The target is L-2-amino-thiazoline-4-carboxylic acid hydrolase from an unclassified Candidatus Hydrogenedentes, possibly just one domain of it.

Target sequence: MIASTEFIWVYNELFRFLEEQGDETNVIGFWEGIRENFLGNLRDYIREDGIRGMHKYWSHTLGEEGGRHHITAYDDELFVLDMHDCPSAKLVHHSGRVEPYTSYCEHCRWLYPPLIREFGYEVDFDIISCEKGRCRMTVRKPEAEQGESE

Starting binder, a 92-residue minibinder: SRRRRRKREAARLFYNIMSFPAERLFRENDPDAFRKFLQAILRVMSFSDDLADYREVFRETLERLRRGDDLRDAFNFFSRRLREAYERFINQ

The predicted pose of the binder on its target:
């Protein structure tokens, strides 16, 4: 999480620069590095509280960043985050400060789903419209629906 | 305070995000790419007081390269000054 909107522009320019220096694998490698080195707080929340930890993390983080979002489900089995108005993606596409990196929203797909899968969860990440700041992440505990039917 | 904790978290994130690509470009021994990296990031850094120390590190490093510092000297300066700026943020 970067608390300042100017860091969002830095992300966009860095992604563009990295792809320009080679190809998309340069950007993916950087995103993997972010996941491994910067998301310790998220890892701690999940390690301690599972899906409820994810709720704590994103409720805190999204409350700080603004934007419209909807956490439509959270319990021990299911977590759904519906992003309706992502401030990050909208700032990149509508501020006029930067040329939007075409795959800007892919960084979230490379950061959060793989991290959450490390804990054994199933994760679906749907980038509905990066330009409009819309995406949805669905996290399921794999044993909830696979338990023996009695 | 909550505001100060968030400022320290943002400062740590920025420091680590910039250190990773800078270190890679140094290891690849590509002074032109390193200069372009600094220029690209500096262009979009705002005139925020929260980032002023970091922005000055980018500016000074670019000036050293312009005056003829080799990549090793410029990177060592960048790395040291970036860490110093970070430490000032976290010790506020």
């Amino acid at each position: 999480m970067i608390a300042s909107t100017e860091f969002i522009w830095v992300y966009n320019e860095l992604f563009r620069f990295l792809e320009e220096q080679g190809d998309e694998t340069n950007v993916i490698g950087f995103w993997e590095g972010i996941r491994e080195n910067f998301l310790g707080n998220l890892r701690d929340y999940i390690r301690e509280d599972g899906i409820r930890g994810m709720h704590k993390y994103w409720s805190h983080t999204l409350g700080e960043e603004g934007g419209r979002h909807h956490i439509t489900a959270y319990d021990d089995e299911l977590f759904v985050l519906d992003m309706h108005d992502c401030p990050s993606a909208k700032l990149v596409h509508h501020s006029g400060r930067v040329e939007p990196y075409t795959s800007y929203c892919e960084h979230c797909r490379w950061l959060y789903p793989p991290l959450i899968r490390e804990f054994g969860y199933e994760v679906d990440f749907d980038i509905i419209s990066c330009e409009k700041g819309r995406c949805r992440m669905t996290v399921r505990k794999p044993e909830a629906e696979q338990g023996e039917s009695e | 305070s909550r505001r100060r904790r968030r400022k320290r978290e943002a400062a740590r994130l920025f420091y680590n995000i910039m250190s990773f690509p800078a270190e890679r470009l140094f290891r690849e021994n590509d002074p032109d790419a390193f200069r372009k990296f600094l220029q690209a990031i500096l262009r979009v850094m705002s005139f925020s007081d929260d980032l002023a120390d970091y922005r000055e590190v980018f500016r000074e490093t670019l000036e050293r390269l312009r005056r003829g510092d080799d990549l090793r000297d410029a990177f060592n300066f960048f790395s040291r000054r970036l860490r110093e700026a970070y430490e000032r943020f976290i010790n506020q």

The site is a largely helical surface, where the target's hydrophobic F7, V10, Y11, L14, F17, F30 and F38 are flanked by acidic E6, E13 and E64. The binder meets it mainly with its first two helices. All structures and binding effects here are computed, and none is measured.

The variant F14->Y/M18->Q/R43->D is predicted to bind far more weakly than the parent, the best design so far. It has no reliable pose. In the parent, binder F14 rests on target F7 and V10, binder M18 on target V10, and binder R43 forms a salt bridge with target E13. Adding polarity over a hydrophobic patch and reversing a paired charge could both hurt.

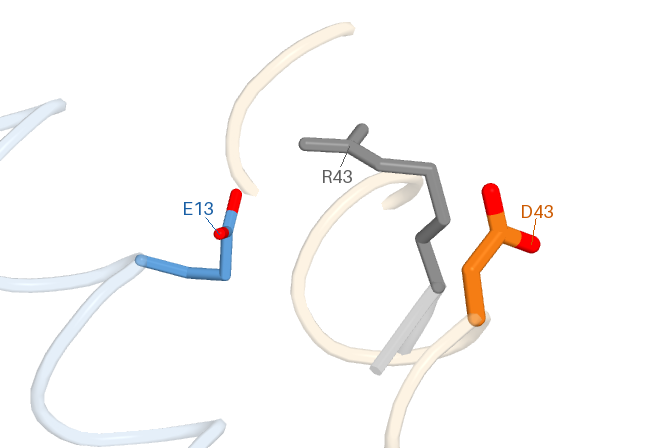
R43->D near target E13, with the old side chain gray, the new one orange and target residues blue. In every panel, a dashed line is a polar contact in that particular model; some don't hold up in repeat predictions, and the text doesn't count them.

Predicted affinity after R6->K/R24->L/M45->I is sharply reduced, and the model cannot place the binder with confidence. In the parent, binder R6 lies against target E64 and pairs with its charge, while binder R24 and M45 only graze the target. Lysine keeps the positive charge, so the old contacts offer no clear explanation.

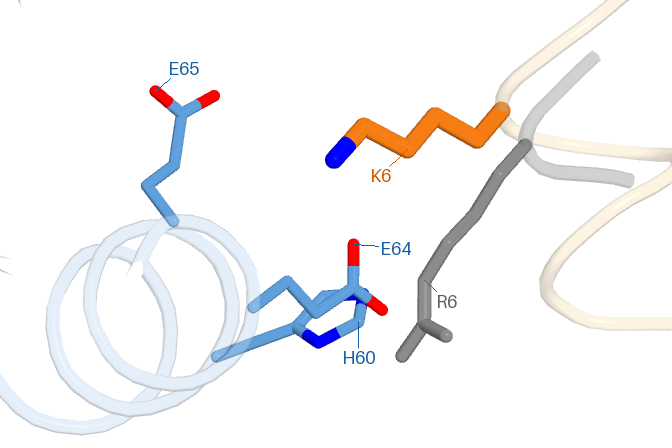
R6->K with target H60, E64 and E65.

Applied to the parent, R6->L/R24->L/S46->A strongly disfavors binding in the model. The pose is again uncertain. Leucine cannot keep binder R6's salt bridge to target E64, and alanine lacks the hydroxyl that may supply binder S46's hydrogen bond to target E6. R24->L recurs, so it is also a suspect.

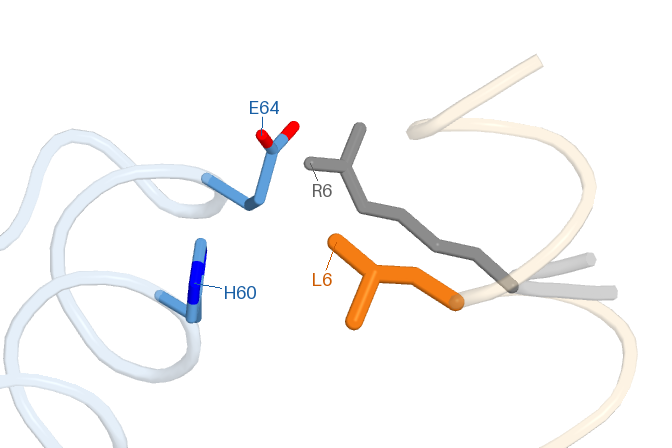
R6->L with target H60 and E64.

For N16->I, the prediction is weaker binding than the parent. Binder N16 lies against target F38, whereas the isoleucine meets target F7 and Y11 in a shifted pose. Binder R8 gains a salt bridge to target E64, but binder F14 leaves target F7 and V10, and binder I17 leaves target Y11. The added hydrophobic group seems to favor a different, poorer fit.

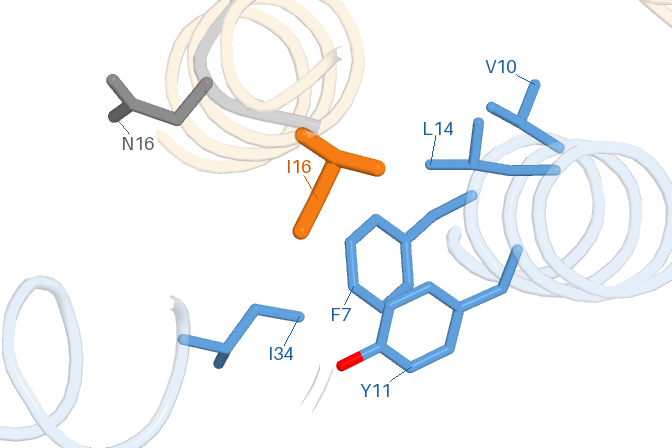
N16->I with target F7, V10, Y11, L14 and I34, the old binder laid onto the new pose.

Modelled affinity falls steeply after F14->Y/N16->Q/L51->F, and no dependable pose emerges. Each mutation enlarges a contacting side chain: binder F14 over target F7 and V10, binder N16 at target F38, and binder L51 beside target E6 and F7. The tyrosine hydroxyl may be hard to accommodate among hydrophobic neighbors, though it is not tested alone.

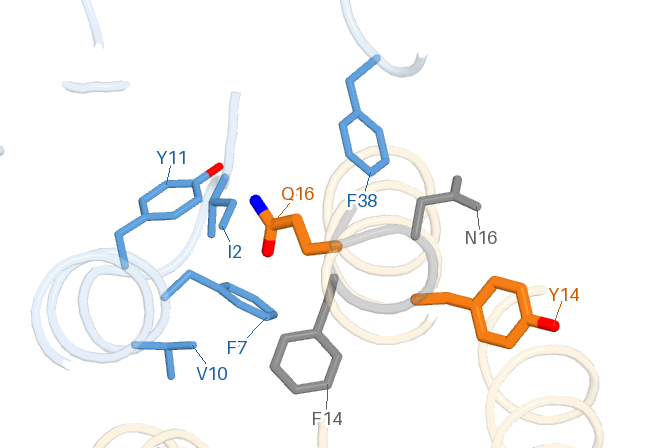
N16->Q and F14->Y with target I2, F7, V10, Y11 and F38, the variant laid onto the parent's pose.

On the same parent, M45->E/S46->H/S48->N is expected to work strongly against binding. Its placement is unresolved. Binder S46 and S48 both hydrogen-bond to target E6 in the parent, and larger side chains may not fit that geometry. The glutamate also brings a negative charge to where binder M45 brushes hydrophobic target V10.

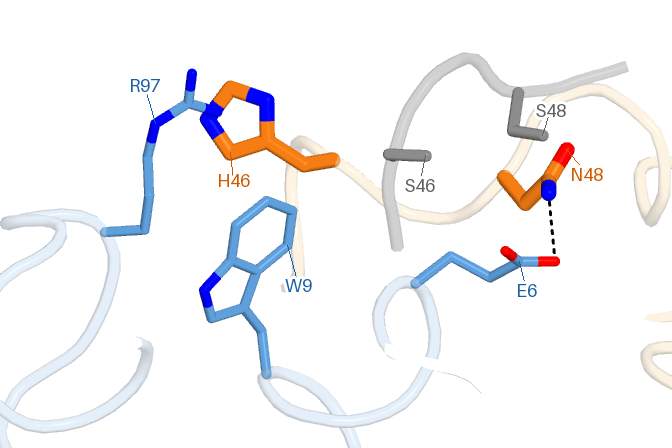
S46->H and S48->N with target E6, W9 and R97.

With E9->K/F20->Y/A33->V, predicted binding improves over the parent. Binder position 9, previously a marginal contact, forms a salt bridge with target E64. Binder Y20 keeps the old ring's contact with target F30 and adds G33, while binder V33 settles against target F17 and Q21, which alanine hardly reached. Charge pairing and fuller packing may both contribute. This variant becomes the parent.

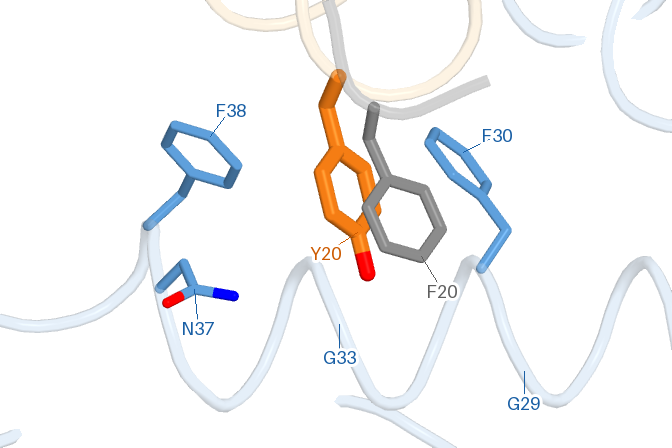
F20->Y with target G29, F30, G33, N37 and F38.

Computed affinity after F14->K/R24->H/R43->E is greatly reduced, with no trustworthy pose. Lysine puts a charge where binder F14 covers target F7 and V10, a plausible cost. In this parent, binder R24 only skims target N26, G29 and F30, and binder R43 has no lasting contact, although a glutamate there could be repelled by target E13.

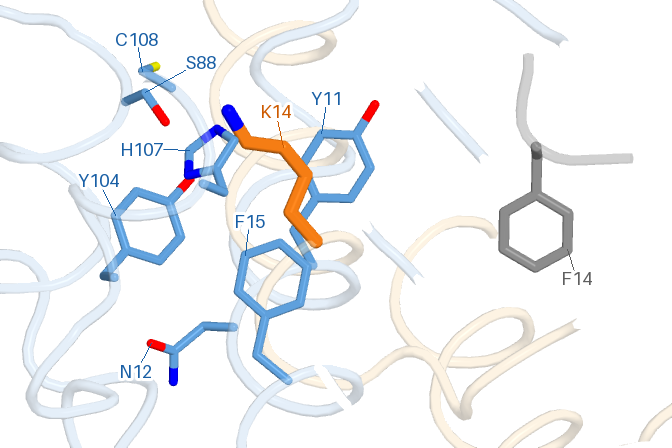
F14->K with target Y11, N12, F15, S88, Y104, H107 and C108, the variant laid onto the parent's pose.

Introduced into the parent, R6->M/R24->H/V44->K heavily disfavors predicted binding and leaves the pose undetermined. Binder R6 now touches target I2, and binder R24 remains peripheral. Binder V44 nestles among target W9, V10 and E13, where a long, charged lysine may fit poorly despite the nearby acid. The effects cannot be separated.

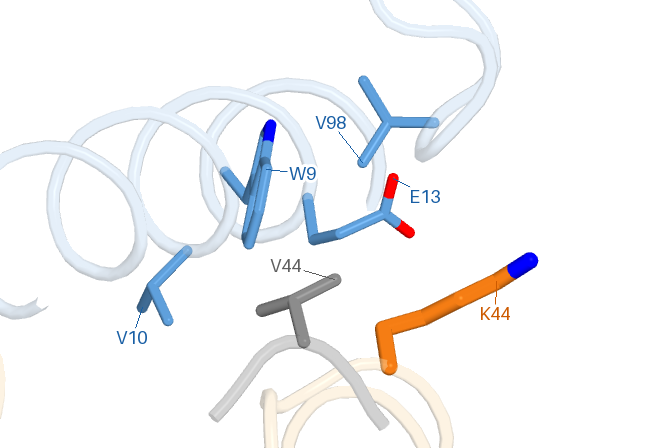
V44->K with target W9, V10, E13 and V98.

For P21->V, the model calls binding far stronger than the parent's. Valine touches the same target residues as proline, L14 and F30. Elsewhere, binder I17 trades target Y11 for F30 and F38, and binder R6 gains a salt bridge to target E65. Proline lacks a backbone NH for helical hydrogen bonding, so replacing it probably lets the first helix seat better. V21 is carried forward.

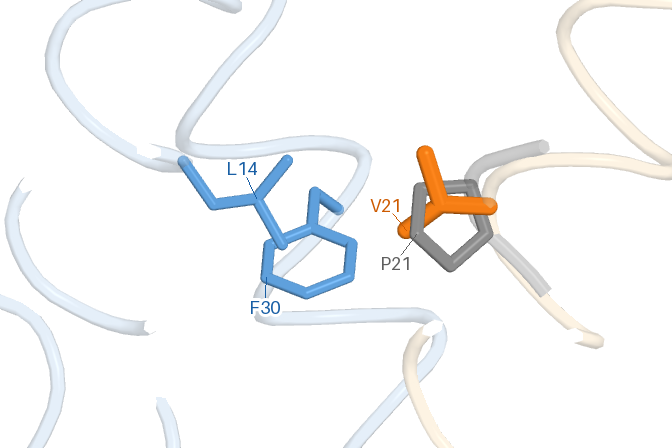
P21->V with target L14 and F30.

Expected affinity after N16->R/V33->S/F37->H is much lower. Binder R16 stays against target F38 and adds a hydrogen bond to the backbone of target N37. Binder S33 loses valine's light touch on target F17, and binder H37 meets target F17 and Q21 but gives up phenylalanine's contact with target L14. Binder R6 and K9 also lose their salt bridges to target E65. Thinner hydrophobic cover may outweigh the new hydrogen bond.

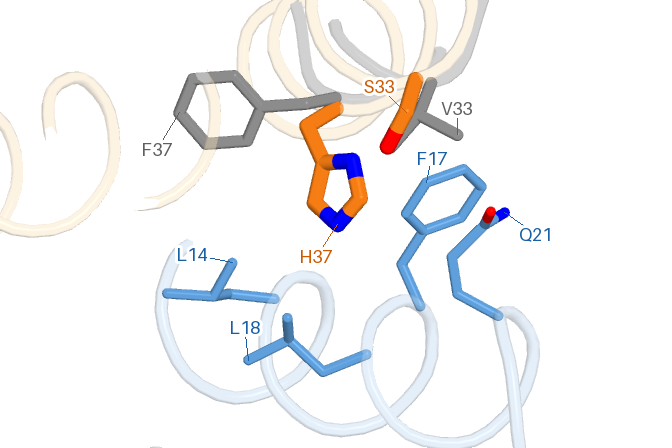
F37->H and V33->S with target L14, F17, L18 and Q21.

Applied to the parent, L51->F is roughly neutral for predicted binding. Both side chains lie against target E6, so the larger ring finds no new partner from this binder loop. This suggests that L51->F was not the main liability in the earlier variant containing it. The parent keeps leucine.

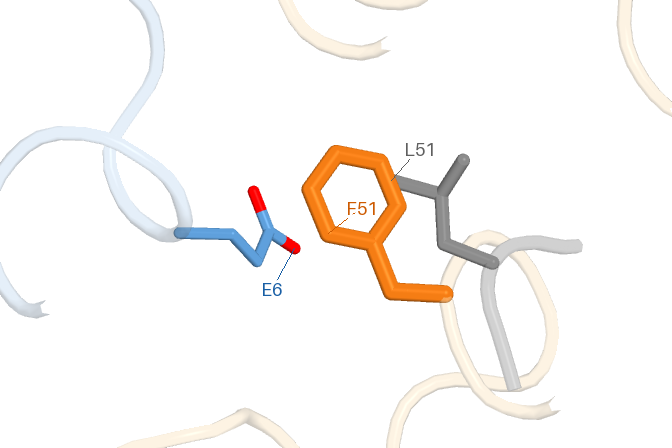
L51->F beside target E6.

The call for K9->V/A11->G/V21->A is stronger predicted binding than the parent. Binder V9 gives up lysine's salt bridges to target E64 and E65, and binder G11 only just reaches target F7. Binder A21 keeps valine's contacts with target L14 and F30. Binder F14 and I17 gain target Y11, and binder A10 gains target F7, although binder L13 and I17 lose some packing. Smaller side chains may let the helix settle differently, but no single mutation can take the credit. All three are carried forward.

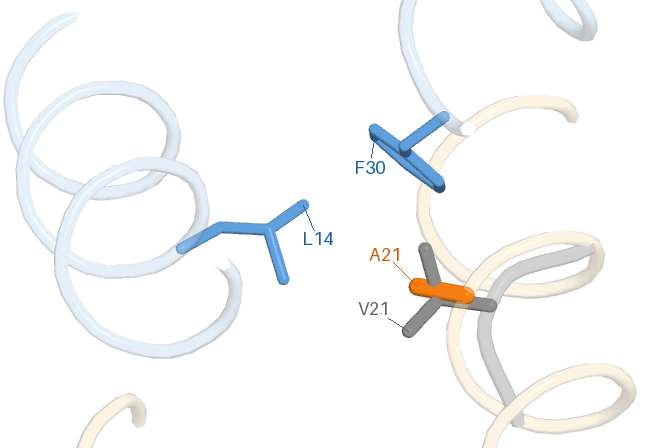
V21->A with target L14 and F30.

Modelled affinity after A10->G/Y20->H/R43->Y is essentially unchanged. Binder position 10 loosens its contact with target F7, and binder H20 keeps target F30 and F38 but loses G33 and I34. Binder Y43 drops the salt bridge to target E13, and binder R24 loses its hydrogen bond to the backbone of target G29. The contacts do not explain why these losses cost so little. The parent stays.

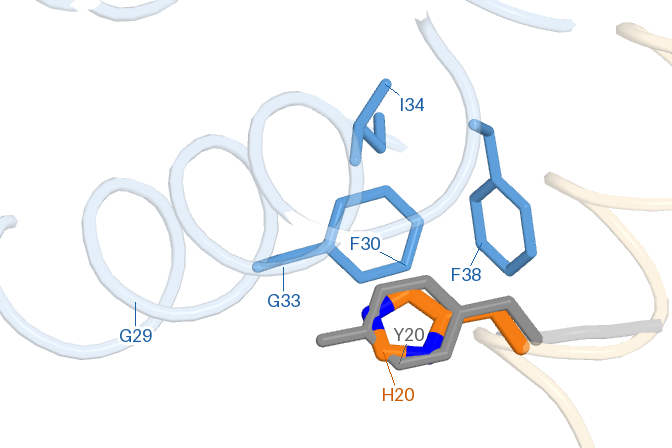
Y20->H with target G29, F30, G33, I34 and F38.

In that parent, R24->K/L25->R/A40->S disfavors binding according to the model. Binder R24 hydrogen-bonds to target N26 and the G29 backbone and lies against target F30, whereas lysine holds no stable contact. Binder R25 keeps target F17 but loses leucine's contact with L18, and binder S40 moves against target F17. Losing arginine's multiple hydrogen-bond donors and leucine's hydrophobic fit may each matter.

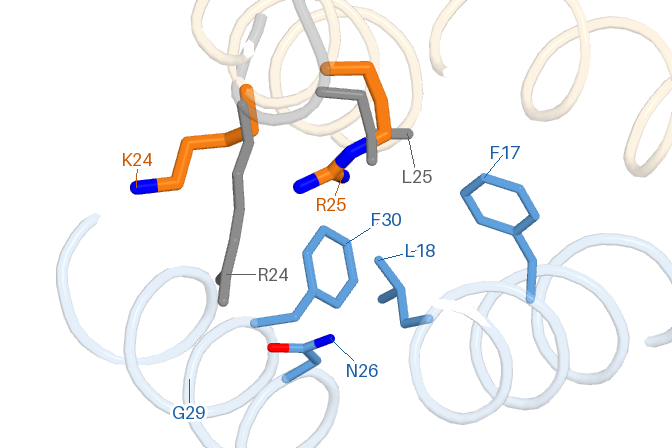
L25->R and R24->K with target F17, L18, N26, G29 and F30.

The best design overall is the K9->V/A11->G/V21->A variant, which differs from the start by E9->V/A11->G/F20->Y/P21->A/A33->V. It is predicted to bind far better than the start, with a confidently modelled interface.

Final sequence: SRRRRRKRVAGRLFYNIMSYAAERLFRENDPDVFRKFLQAILRVMSFSDDLADYREVFRETLERLRRGDDLRDAFNFFSRRLREAYERFINQ

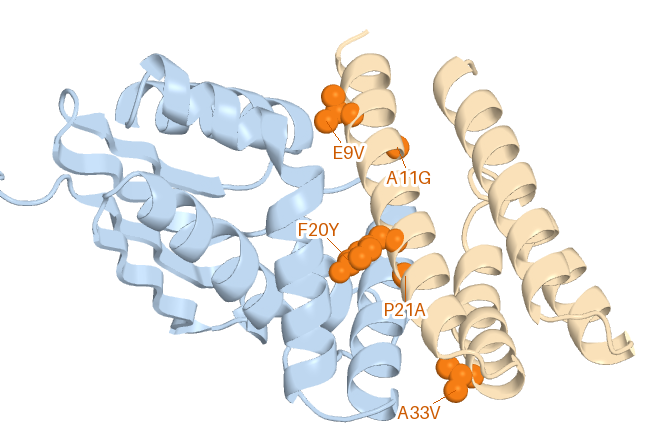
The final complex, with the target pale blue, the binder pale orange and side chains that differ from the start as orange spheres.

The predictions favor a binder that covers the target's hydrophobic surface with two helices. Binder F14, I17 and M18 cover the patch around target F7, V10 and Y11, while binder L25, F37, I41 and V44 extend the cover from target W9 to L18. The clearest lesson is binder position 21, against target L14 and F30, where a small hydrophobic residue, valine or alanine, is favored over proline. Next to it, binder position 20 suits an aromatic ring against target F30.

At the rim, the predictions favor keeping binder R6 near target E64 and E65, and binder R24 at target N26 and G29, though neither is mutated alone. The salt bridges from binder positions 9 and 43 appear dispensable, and extra bulk at binder position 51 brings no gain. Isoleucine at binder position 16 is disfavored. On weaker evidence from combined mutations, the predictions also argue against polar or charged replacements at binder positions 14, 18, 25, 37 and 44, an acid at 43, and larger residues at 46 and 48.